Target: NUDIX domain-containing protein from *Neptunomonas concharum*.

Target sequence: MLYKKRRFFVKKRLNSTKSFVVGFLFNPSLTHVVLIEKNKPLWQKGRLNGLGGLVNDGESISNAISREVFEESGVMLPPQLWSQFHKTTNKDDKIVHYFFAVSSLANKAKSNEKEKVSLVSINQLPSNCLHDIKKLIMLAMGRMDCTSI

Starting binder, a 72-residue minibinder: MLTPEERQVLRDMLRFAGPALGVVERRKRRAAANPGDEELRRRTEAIVEGFIEQYAAFFPEVAAIVRRLALR

Predicted structure:
């Protein structure tokens, strides 16, 4: 048995940290939100989440959420209309940046990729939502109240 | 050579639509590289049409502003 392990310490490198964005697009009456049925990663397959994806190298997180939302739903909301309200960091140096936006363009969201995009009632969330979606929606709406003054 | 006002209009357009334009360019390139993929072609056309529709709403307004400034 070889006890001399090669050094498997993964030194933290700036280029190994991955950032993701997730956006919740609400209608103006705050009764509905745009969600997407995920195909990837496997643990999300068949589950509803906000629109989003991986932040590209050299891309700001605001540009990333604007890009992902357009790519997935066809809704063009400029980076400046997205408000960050939450961030998570896990042990694998993965960072998720959470955004919300409010626009009547929520009513125009379509499925631009294989993943189905839909406008979902906040009071009747489907059972296949990711387990934290209701909590994230409530956090986003709470942030709207704080910033609306 | 662009005037300072024309440069500001272009900067505003790129800030507003830059991320969406990048998606359009990538999708058109992918569709061109896969000409037999009918589903990819249809999705790409829908994305391009949606971009044009939304961009046209902002672009004519911006052009109208530039025209008014040039006449003053």
């Amino acid at each position: 048995m070889l006890y001399k392990k090669r050094r498997f310490f993964v030194k933290k490198r700036l280029n190994s940290t991955k950032s993701f964005v997730v956006g919740f697009l609400f209608n103006p009456s705050l009764t509905h939100v745009v969600l997407i049925e995920k195909n990837k990663p496997l643990w999300q397959k068949g589950r509803l989440n906000g629109l989003g994806g991986l932040v590209n190298d050299g891309e700001s997180i605001s540009n990333a959420i604007s890009r992902e939302v357009f790519e997935e739903s066809g809704v063009m909301l400029p980076p400046q209309l997205w408000s960050q309200f939450h961030k998570t960091t896990n042990k694998d140096d993965k960072i998720v940046h959470y955004f919300f936006a409010v626009s009547s363009l929520a009513n125009k969201a379509k499925s631009n990729e294989k993943e189905k995009v839909s406008l979902v009632s906040i009071n009747q969330l489907p059972s296949n939502c990711l387990h934290d979606i209701k909590k994230l929606i409530m956090l986003a709406m709470g942030r709207m109240d704080c910033t609306s003054i | 050579m662009l005037t300072p006002e024309e440069r500001q209009v272009l900067r505003d357009m790129l800030r507003f639509a830059g991320p969406a334009l990048g998606v359009v360019e990538r999708r058109k390139r992918r569709a061109a590289a896969n000409p037999g993929d009918e589903e990819l072609r249809r999705r790409t056309e829908a994305i391009v049409e949606g971009f044009i529709e939304q961009y046209a709403a902002f672009f004519p307004e911006v052009a109208a502003i530039v025209r008014r400034l040039a006449l003053r």

All structures and effects described here were computed from models of the interface; none was measured by experiment.

### Variant 1: Pro19Val + Arg43Trp

The first variant changes two binder residues, Pro19 in helix 1 and Arg43 in helix 2. The parent sequence is the starting binder, and its modelled placement on the target is too uncertain to assign contacts to either residue.

The variant ranks worse than the parent sequence, which is kept. The new valine and tryptophan have no reliable placement either, so the contacts offer no explanation.

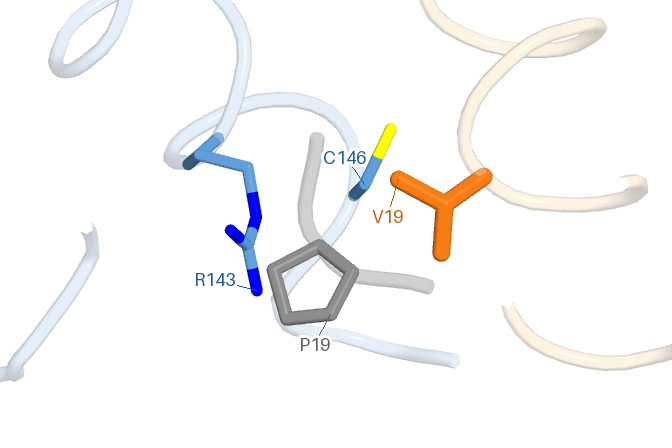
Close-up of Pro19Val, with the old binder laid onto the new pose: old side chain gray, new one orange, and target residues Arg143 and Cys146 blue. Dashes in these pictures mark polar contacts in a single prediction; the discussion ignores those that don't recur across predictions.

### Variant 2: Tyr55Leu

A single mutation replaces Tyr55, in the binder's helix 2, with leucine. As before, the tyrosine has no dependable contacts in the parent sequence.

The variant far outperforms its parent in silico and becomes the new parent sequence. Leu55 now lies at the edge of the target's Met76, touching it only lightly. Because the mutation stands alone, the gain belongs to it, but one light contact does not account for its size.

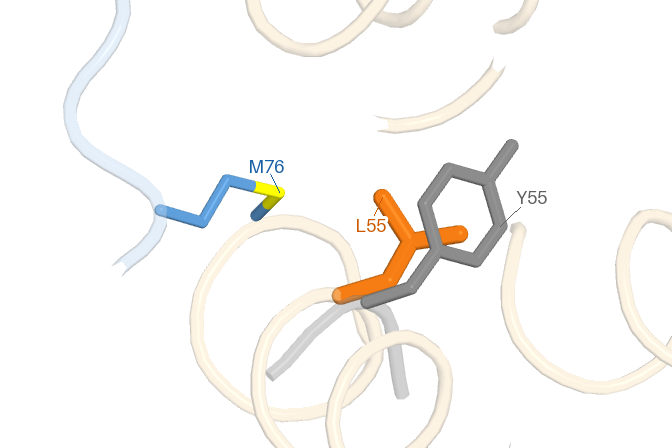
Close-up of Tyr55Leu beside target residue Met76.

### Variant 3: Pro19Gln + Arg27His + Gln54Leu

In the parent sequence, binder Pro19 rests against the target's Asn63, Ser66, Arg67 and Pro79. Arg27, further along helix 1, forms salt bridges with target Glu71 and Glu113. Gln54, in helix 2, hydrogen-bonds to the backbone of target Gly74 and Met76 and lies against Met76.

With all three replaced, the variant scores far below the parent sequence, which stays in place. None of the new side chains has a trustworthy position on the target. Together the mutations remove a compact nonpolar contact, a full positive charge facing two acids, and a side chain able to hydrogen-bond. Any of these losses could contribute, and the variant cannot separate them.

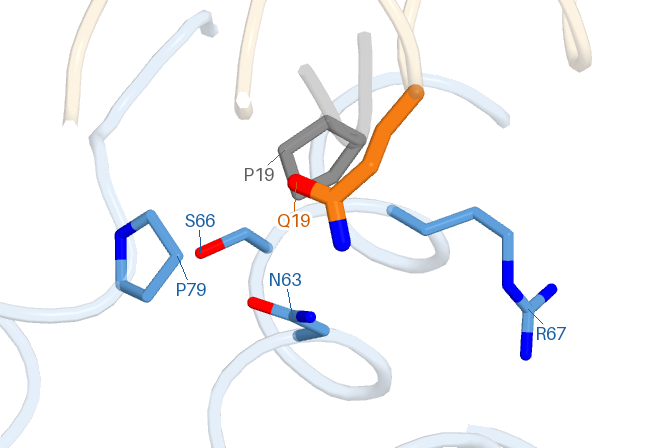
Close-up of Pro19Gln with target residues Asn63, Ser66, Arg67 and Pro79.

### Variant 4: Ala46Arg + Ala57His

Both mutations fall in the binder's helix 2, where Ala46 and Ala57 make no lasting contact with the target.

This variant ranks better than its parent and replaces it. Yet neither Arg46 nor His57 gains a steady target contact, so the modelled interface does not explain the improvement, and the two mutations share the credit.

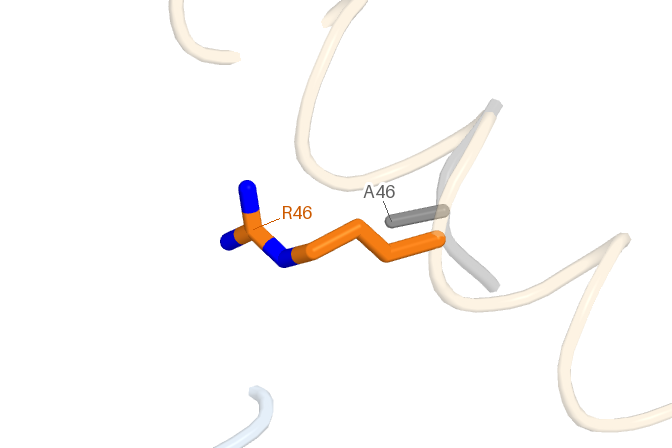
Close-up of Ala46Arg, with no target residue close enough to be drawn.

### Variant 5: Arg15Tyr + Phe16Ile + Val23Phe

Three helix 1 residues change. In the parent sequence, binder Arg15 grazes the target's Pro79 and Gln80, Phe16 covers Met76 and Pro78, and Val23 nestles against Arg67, Phe70 and Glu71.

The variant underperforms the parent sequence by a wide margin, and the parent is retained. All three new residues lose a confident position. One likely factor is size: phenylalanine is much bulkier than valine and may not fit where Val23 sat. The other two mutations may matter as much.

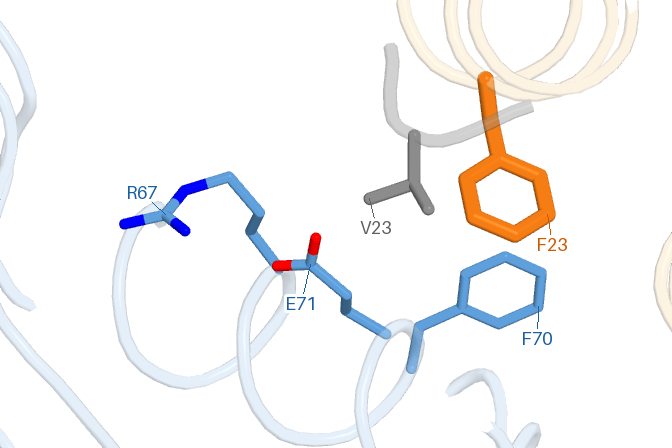
Close-up of Val23Phe, with the variant laid onto the earlier design's pose, near target residues Arg67, Phe70 and Glu71.

### Variant 6: Gln54Ser + Leu55Tyr + Phe58His

These helix 2 mutations face the target's Met76 loop and the nearby Leu105. In the parent sequence, binder Gln54 hydrogen-bonds to the backbone of Gly74 and Met76 while lying on Met76, Leu55 skims Met76, and Phe58 presses on Leu105.

The variant scores far above its parent and becomes the parent sequence. Ser54 keeps the hydrogen bond to the Met76 backbone but gives up the one to Gly74. Tyr55 makes a fuller contact with Met76. His58 adds its own hydrogen bond to the Met76 backbone and stays on Leu105, which the unchanged His57 now reaches too. Arg27 loses its salt bridge with Glu71 but keeps the one with Glu113. The added contacts around Met76 probably help, though the gain belongs to the three mutations jointly.

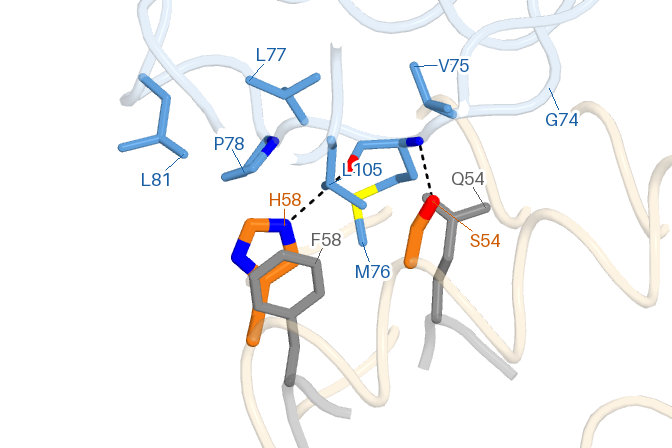
Close-up of Gln54Ser and Phe58His with target residues Gly74 to Pro78, Leu81 and Leu105.

### Variant 7: Arg27Tyr

Here only binder Arg27 changes. In the parent sequence it holds a salt bridge with the target's Glu113.

The variant ranks level with the parent sequence, which is carried forward unchanged. Tyr27 gives up the salt bridge but hydrogen-bonds to the target's Glu71 and lies against it. The likely reading is that one polar contact with an acidic residue stands in for another.

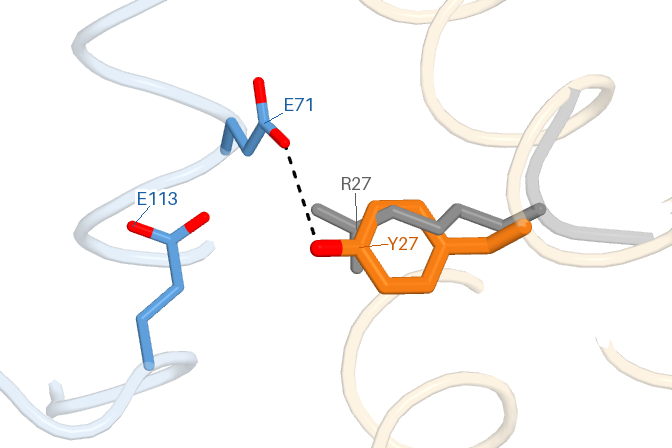
Close-up of Arg27Tyr with target residues Glu71 and Glu113.

### Variant 8: Ala20Trp + Ile47Gln

Binder Ala20, in helix 1, fits against the target's Phe70 and Met76. Ile47, in helix 2, contacts Phe70 and Asn112. The variant alters both.

It ranks far worse, and the parent sequence stands. Neither new residue can be placed with confidence. Tryptophan is probably too large for the space alanine occupies, while glutamine brings polarity to a contact with Phe70; the two effects remain entangled.

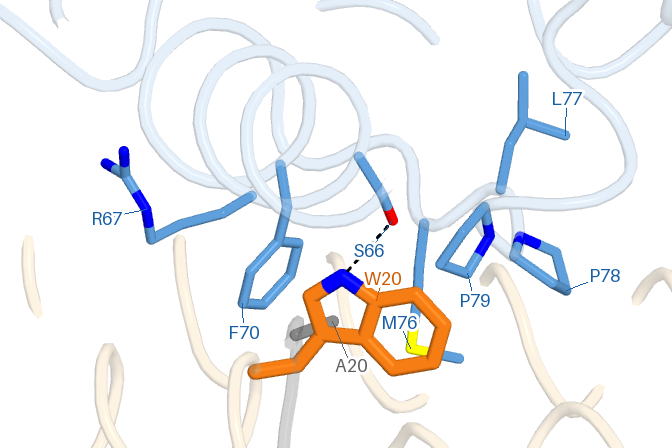
Close-up of Ala20Trp with target residues Ser66, Arg67, Phe70 and Met76 to Pro79.

### Variant 9: Phe16Lys + Ala20Ser

This variant returns to two helix 1 positions: binder Phe16, seated on the target's Met76 and Pro78, and Ala20, set against Phe70 and Met76.

In silico it falls far short of the parent sequence, which remains the reference. Ser20 keeps both of alanine's contacts. Lys16 loses Met76 and only brushes Pro78, Pro79 and Gln80. Elsewhere, binder Pro19 loses Ser66 while His58 gains Pro78. Replacing a nonpolar aromatic ring with a charged chain is a plausible cause, but serine's share is unknown.

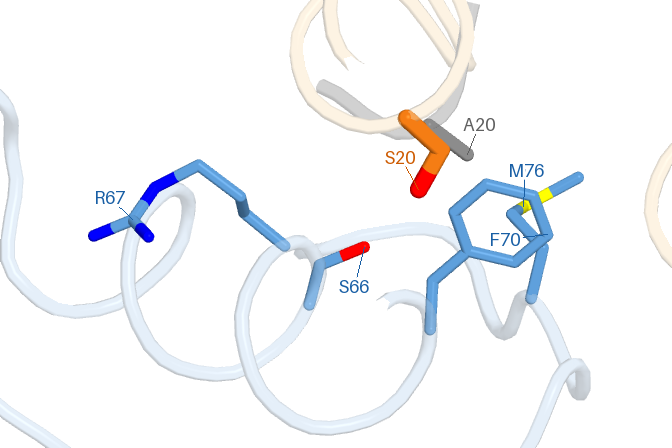
Close-up of Ala20Ser with target residues Ser66, Arg67, Phe70 and Met76.

### Variant 10: Ile47Leu + His57Ala + His58Phe

All three mutations lie in the binder's helix 2. In the parent sequence, Ile47 meets the target's Phe70 and Asn112, His57 rests on Leu105, and His58 also touches Leu105 while hydrogen-bonding to the Met76 backbone.

The variant scores far below the parent sequence, which is kept. Curiously, Leu47 and Ala57 retain their partners, and Phe58 reaches Leu77, Leu81 and Leu105, though without the hydrogen bond. Contacts this well preserved do not explain so large a drop.

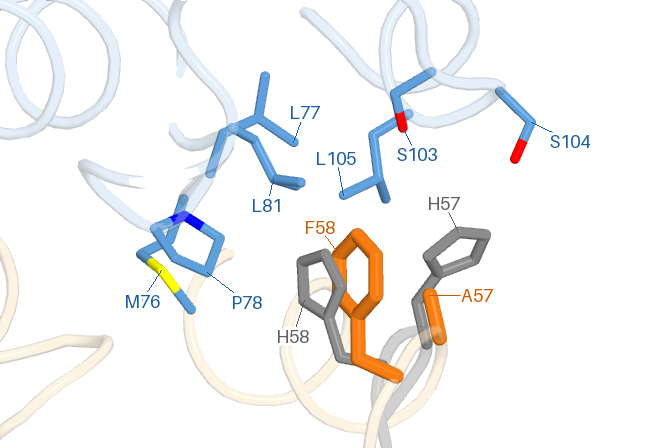
Close-up of His58Phe and His57Ala with target residues Met76 to Pro78, Leu81 and Ser103 to Leu105.

### Variant 11: Pro19Ser + His57Ala

One mutation falls in each of two binder helices. Pro19 contacts the target's Asn63, Ser66, Arg67 and Pro79; His57 contacts Leu105.

The variant ranks far below the parent sequence, which does not change. Both new residues lack a reliable position. Serine and alanine are smaller than the residues they replace, so lost contact surface is a reasonable, though shared, explanation.

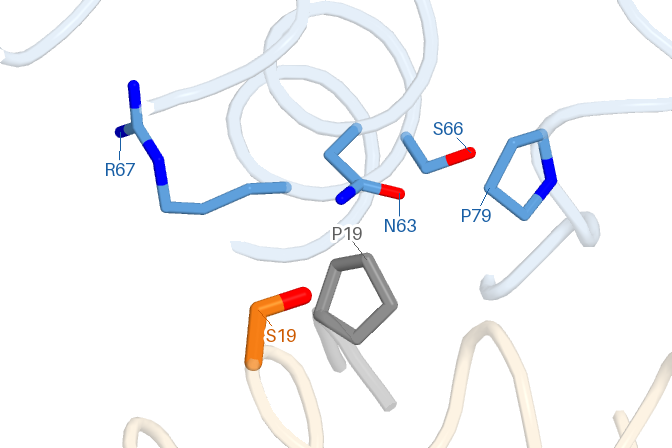
Close-up of Pro19Ser with target residues Asn63, Ser66, Arg67 and Pro79.

### Variant 12: Pro19Ser + Glu53Trp + His57Thr

Pro19Ser appears again, now with two helix 2 mutations. Besides the contacts of Pro19 and His57 just described, binder Glu53 lightly touches the target's Lys110.

Once more the variant ranks far worse, leaving the parent sequence in place. No mutated residue has a dependable placement. Glu53Trp also removes a negative charge near a lysine, but its effect cannot be isolated.

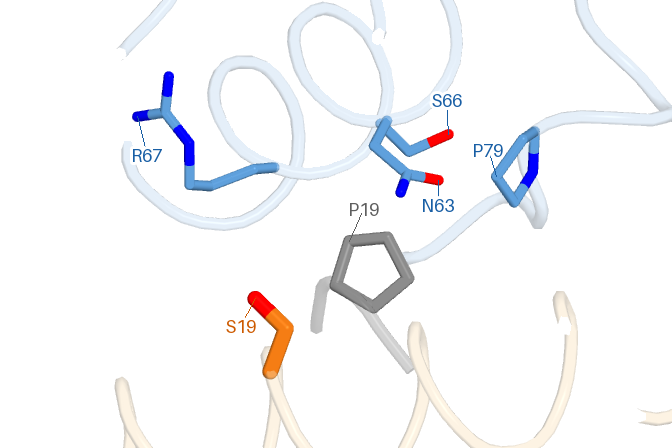
Close-up of Pro19Ser, from the variant with Glu53Trp and His57Thr, near target residues Asn63, Ser66, Arg67 and Pro79.

### Variant 13: Arg15Ala + Ala20Glu + Arg46Glu

In the parent sequence, binder Arg15 just reaches the target's Gln80, Ala20 sits on Phe70 and Met76, and Arg46 makes slight contact with Asn112.

The variant scores below the parent sequence, which is retained. Glu20 actually gains contacts: hydrogen bonds to Ser66 and to the Arg67 backbone, while still touching Phe70 and Met76. Ala15 touches nothing steadily, and Glu46 only grazes Ser111 and Asn112. Binder His58 gains Met76, but Pro19 loses Asn63, Ser66 and Arg67. The larger, charged Glu20 may disturb the neighboring proline's fit, offsetting its own new bonds.

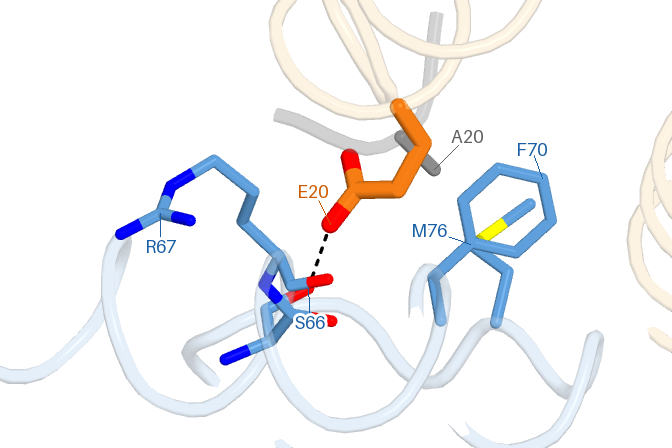
Close-up of Ala20Glu with target residues Ser66, Arg67, Phe70 and Met76.

### Variant 14: Glu53Gln + Tyr55Phe

Both mutations are small changes in the binder's helix 2. Glu53 lightly touches the target's Lys110, and Tyr55 lies on Met76.

The variant underperforms by a large margin, so the parent sequence holds. Phe55 still covers Met76, whereas Gln53 has no steady contact. The mutations remove a negative charge and a hydroxyl group, but the modelled contacts do not show why the loss is so great.

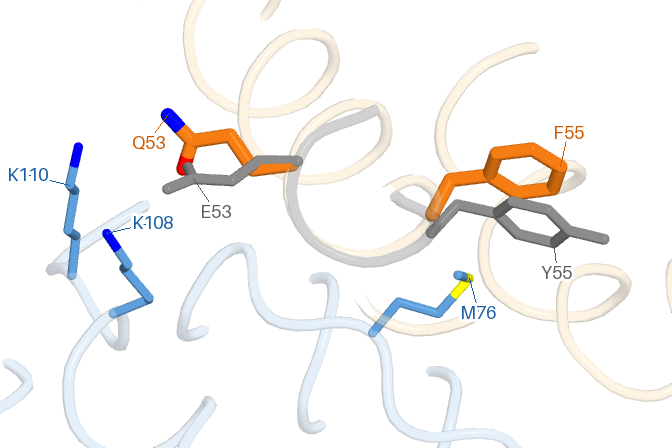
Close-up of Tyr55Phe and Glu53Gln with target residues Met76, Lys108 and Lys110.

### Variant 15: Phe16His

Binder Phe16 changes alone. In the parent sequence its ring covers the target's Met76 and Pro78.

The variant performs about as well as the parent sequence, which is still carried forward. His16 touches Met76, Pro78, Pro79 and Gln80, all lightly, and binder His58 picks up Pro78. Histidine is also aromatic, which may be why it is tolerated here.

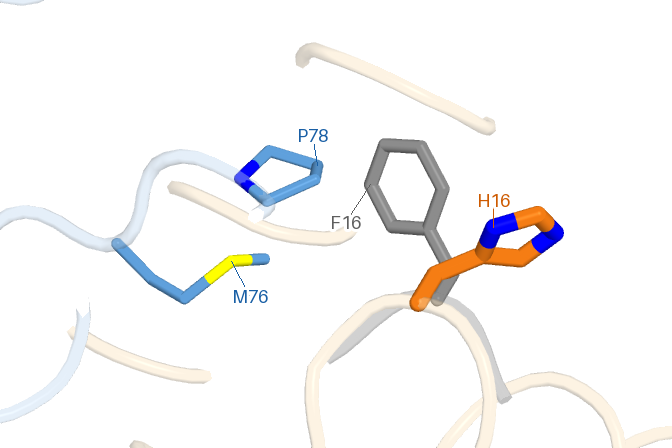
Close-up of Phe16His with target residues Met76 and Pro78.

### Variant 16: His58Phe + Ala70Met

Binder His58 hydrogen-bonds to the target's Met76 backbone and rests on Leu105. Ala70, in helix 3, has no steady target contact.

The variant ranks better than its parent and takes its place. Phe58 spreads across Met76, Leu77, Pro78, Leu81 and Leu105, while Met70 still makes no steady contact. The broader nonpolar contact probably outweighs the lost hydrogen bond, although Ala70Met may contribute.

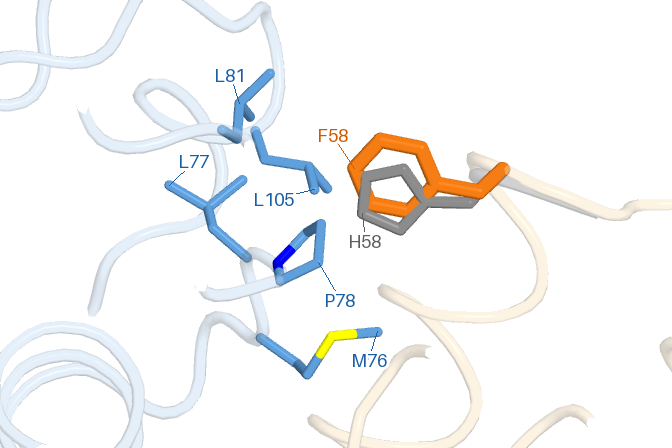
Close-up of His58Phe with target residues Met76, Leu77, Pro78, Leu81 and Leu105.

### What the predictions favor

The last variant is the best design overall, predicted to be far better than the starting binder.

Final binder sequence: MLTPEERQVLRDMLRFAGPALGVVERRKRRAAANPGDEELRRRTERIVEGFIESYAHFFPEVAAIVRRLMLR

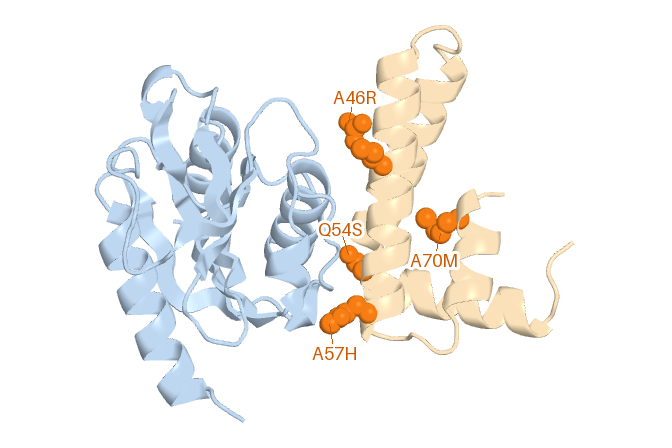
The whole final complex, target pale blue and binder pale orange, with side chains that differ from the start as orange spheres.

The predictions favor a binder that lays two helices on a largely nonpolar surface formed by the target's Phe70, Met76, Leu77, Pro78, Leu81 and Leu105.

On helix 1, compact nonpolar residues suit positions 19, 20 and 23. Every variant that changes Pro19 or Ala20 ranks lower, as does the one that enlarges Val23, though always alongside other mutations. Position 16 favors an aromatic ring: histidine matches phenylalanine, while isoleucine and lysine appear only in much weaker combinations. Position 27 favors a polar partner for the target's Glu71 or Glu113, and either arginine or tyrosine serves.

On helix 2, Ile47 is best kept, and position 54 favors a small side chain that hydrogen-bonds to the Met76 backbone. Position 55 depends on context: leucine improves the starting binder, yet tyrosine belongs to the later, stronger designs. His57 is worth keeping against Leu105, since every variant that replaces it does far worse in company with other changes. Position 58 favors a broad nonpolar ring, provided its neighbors stay intact.

The main things to avoid are bulk at positions 20 and 23, polar replacements at 19 and 47, and charge at 16.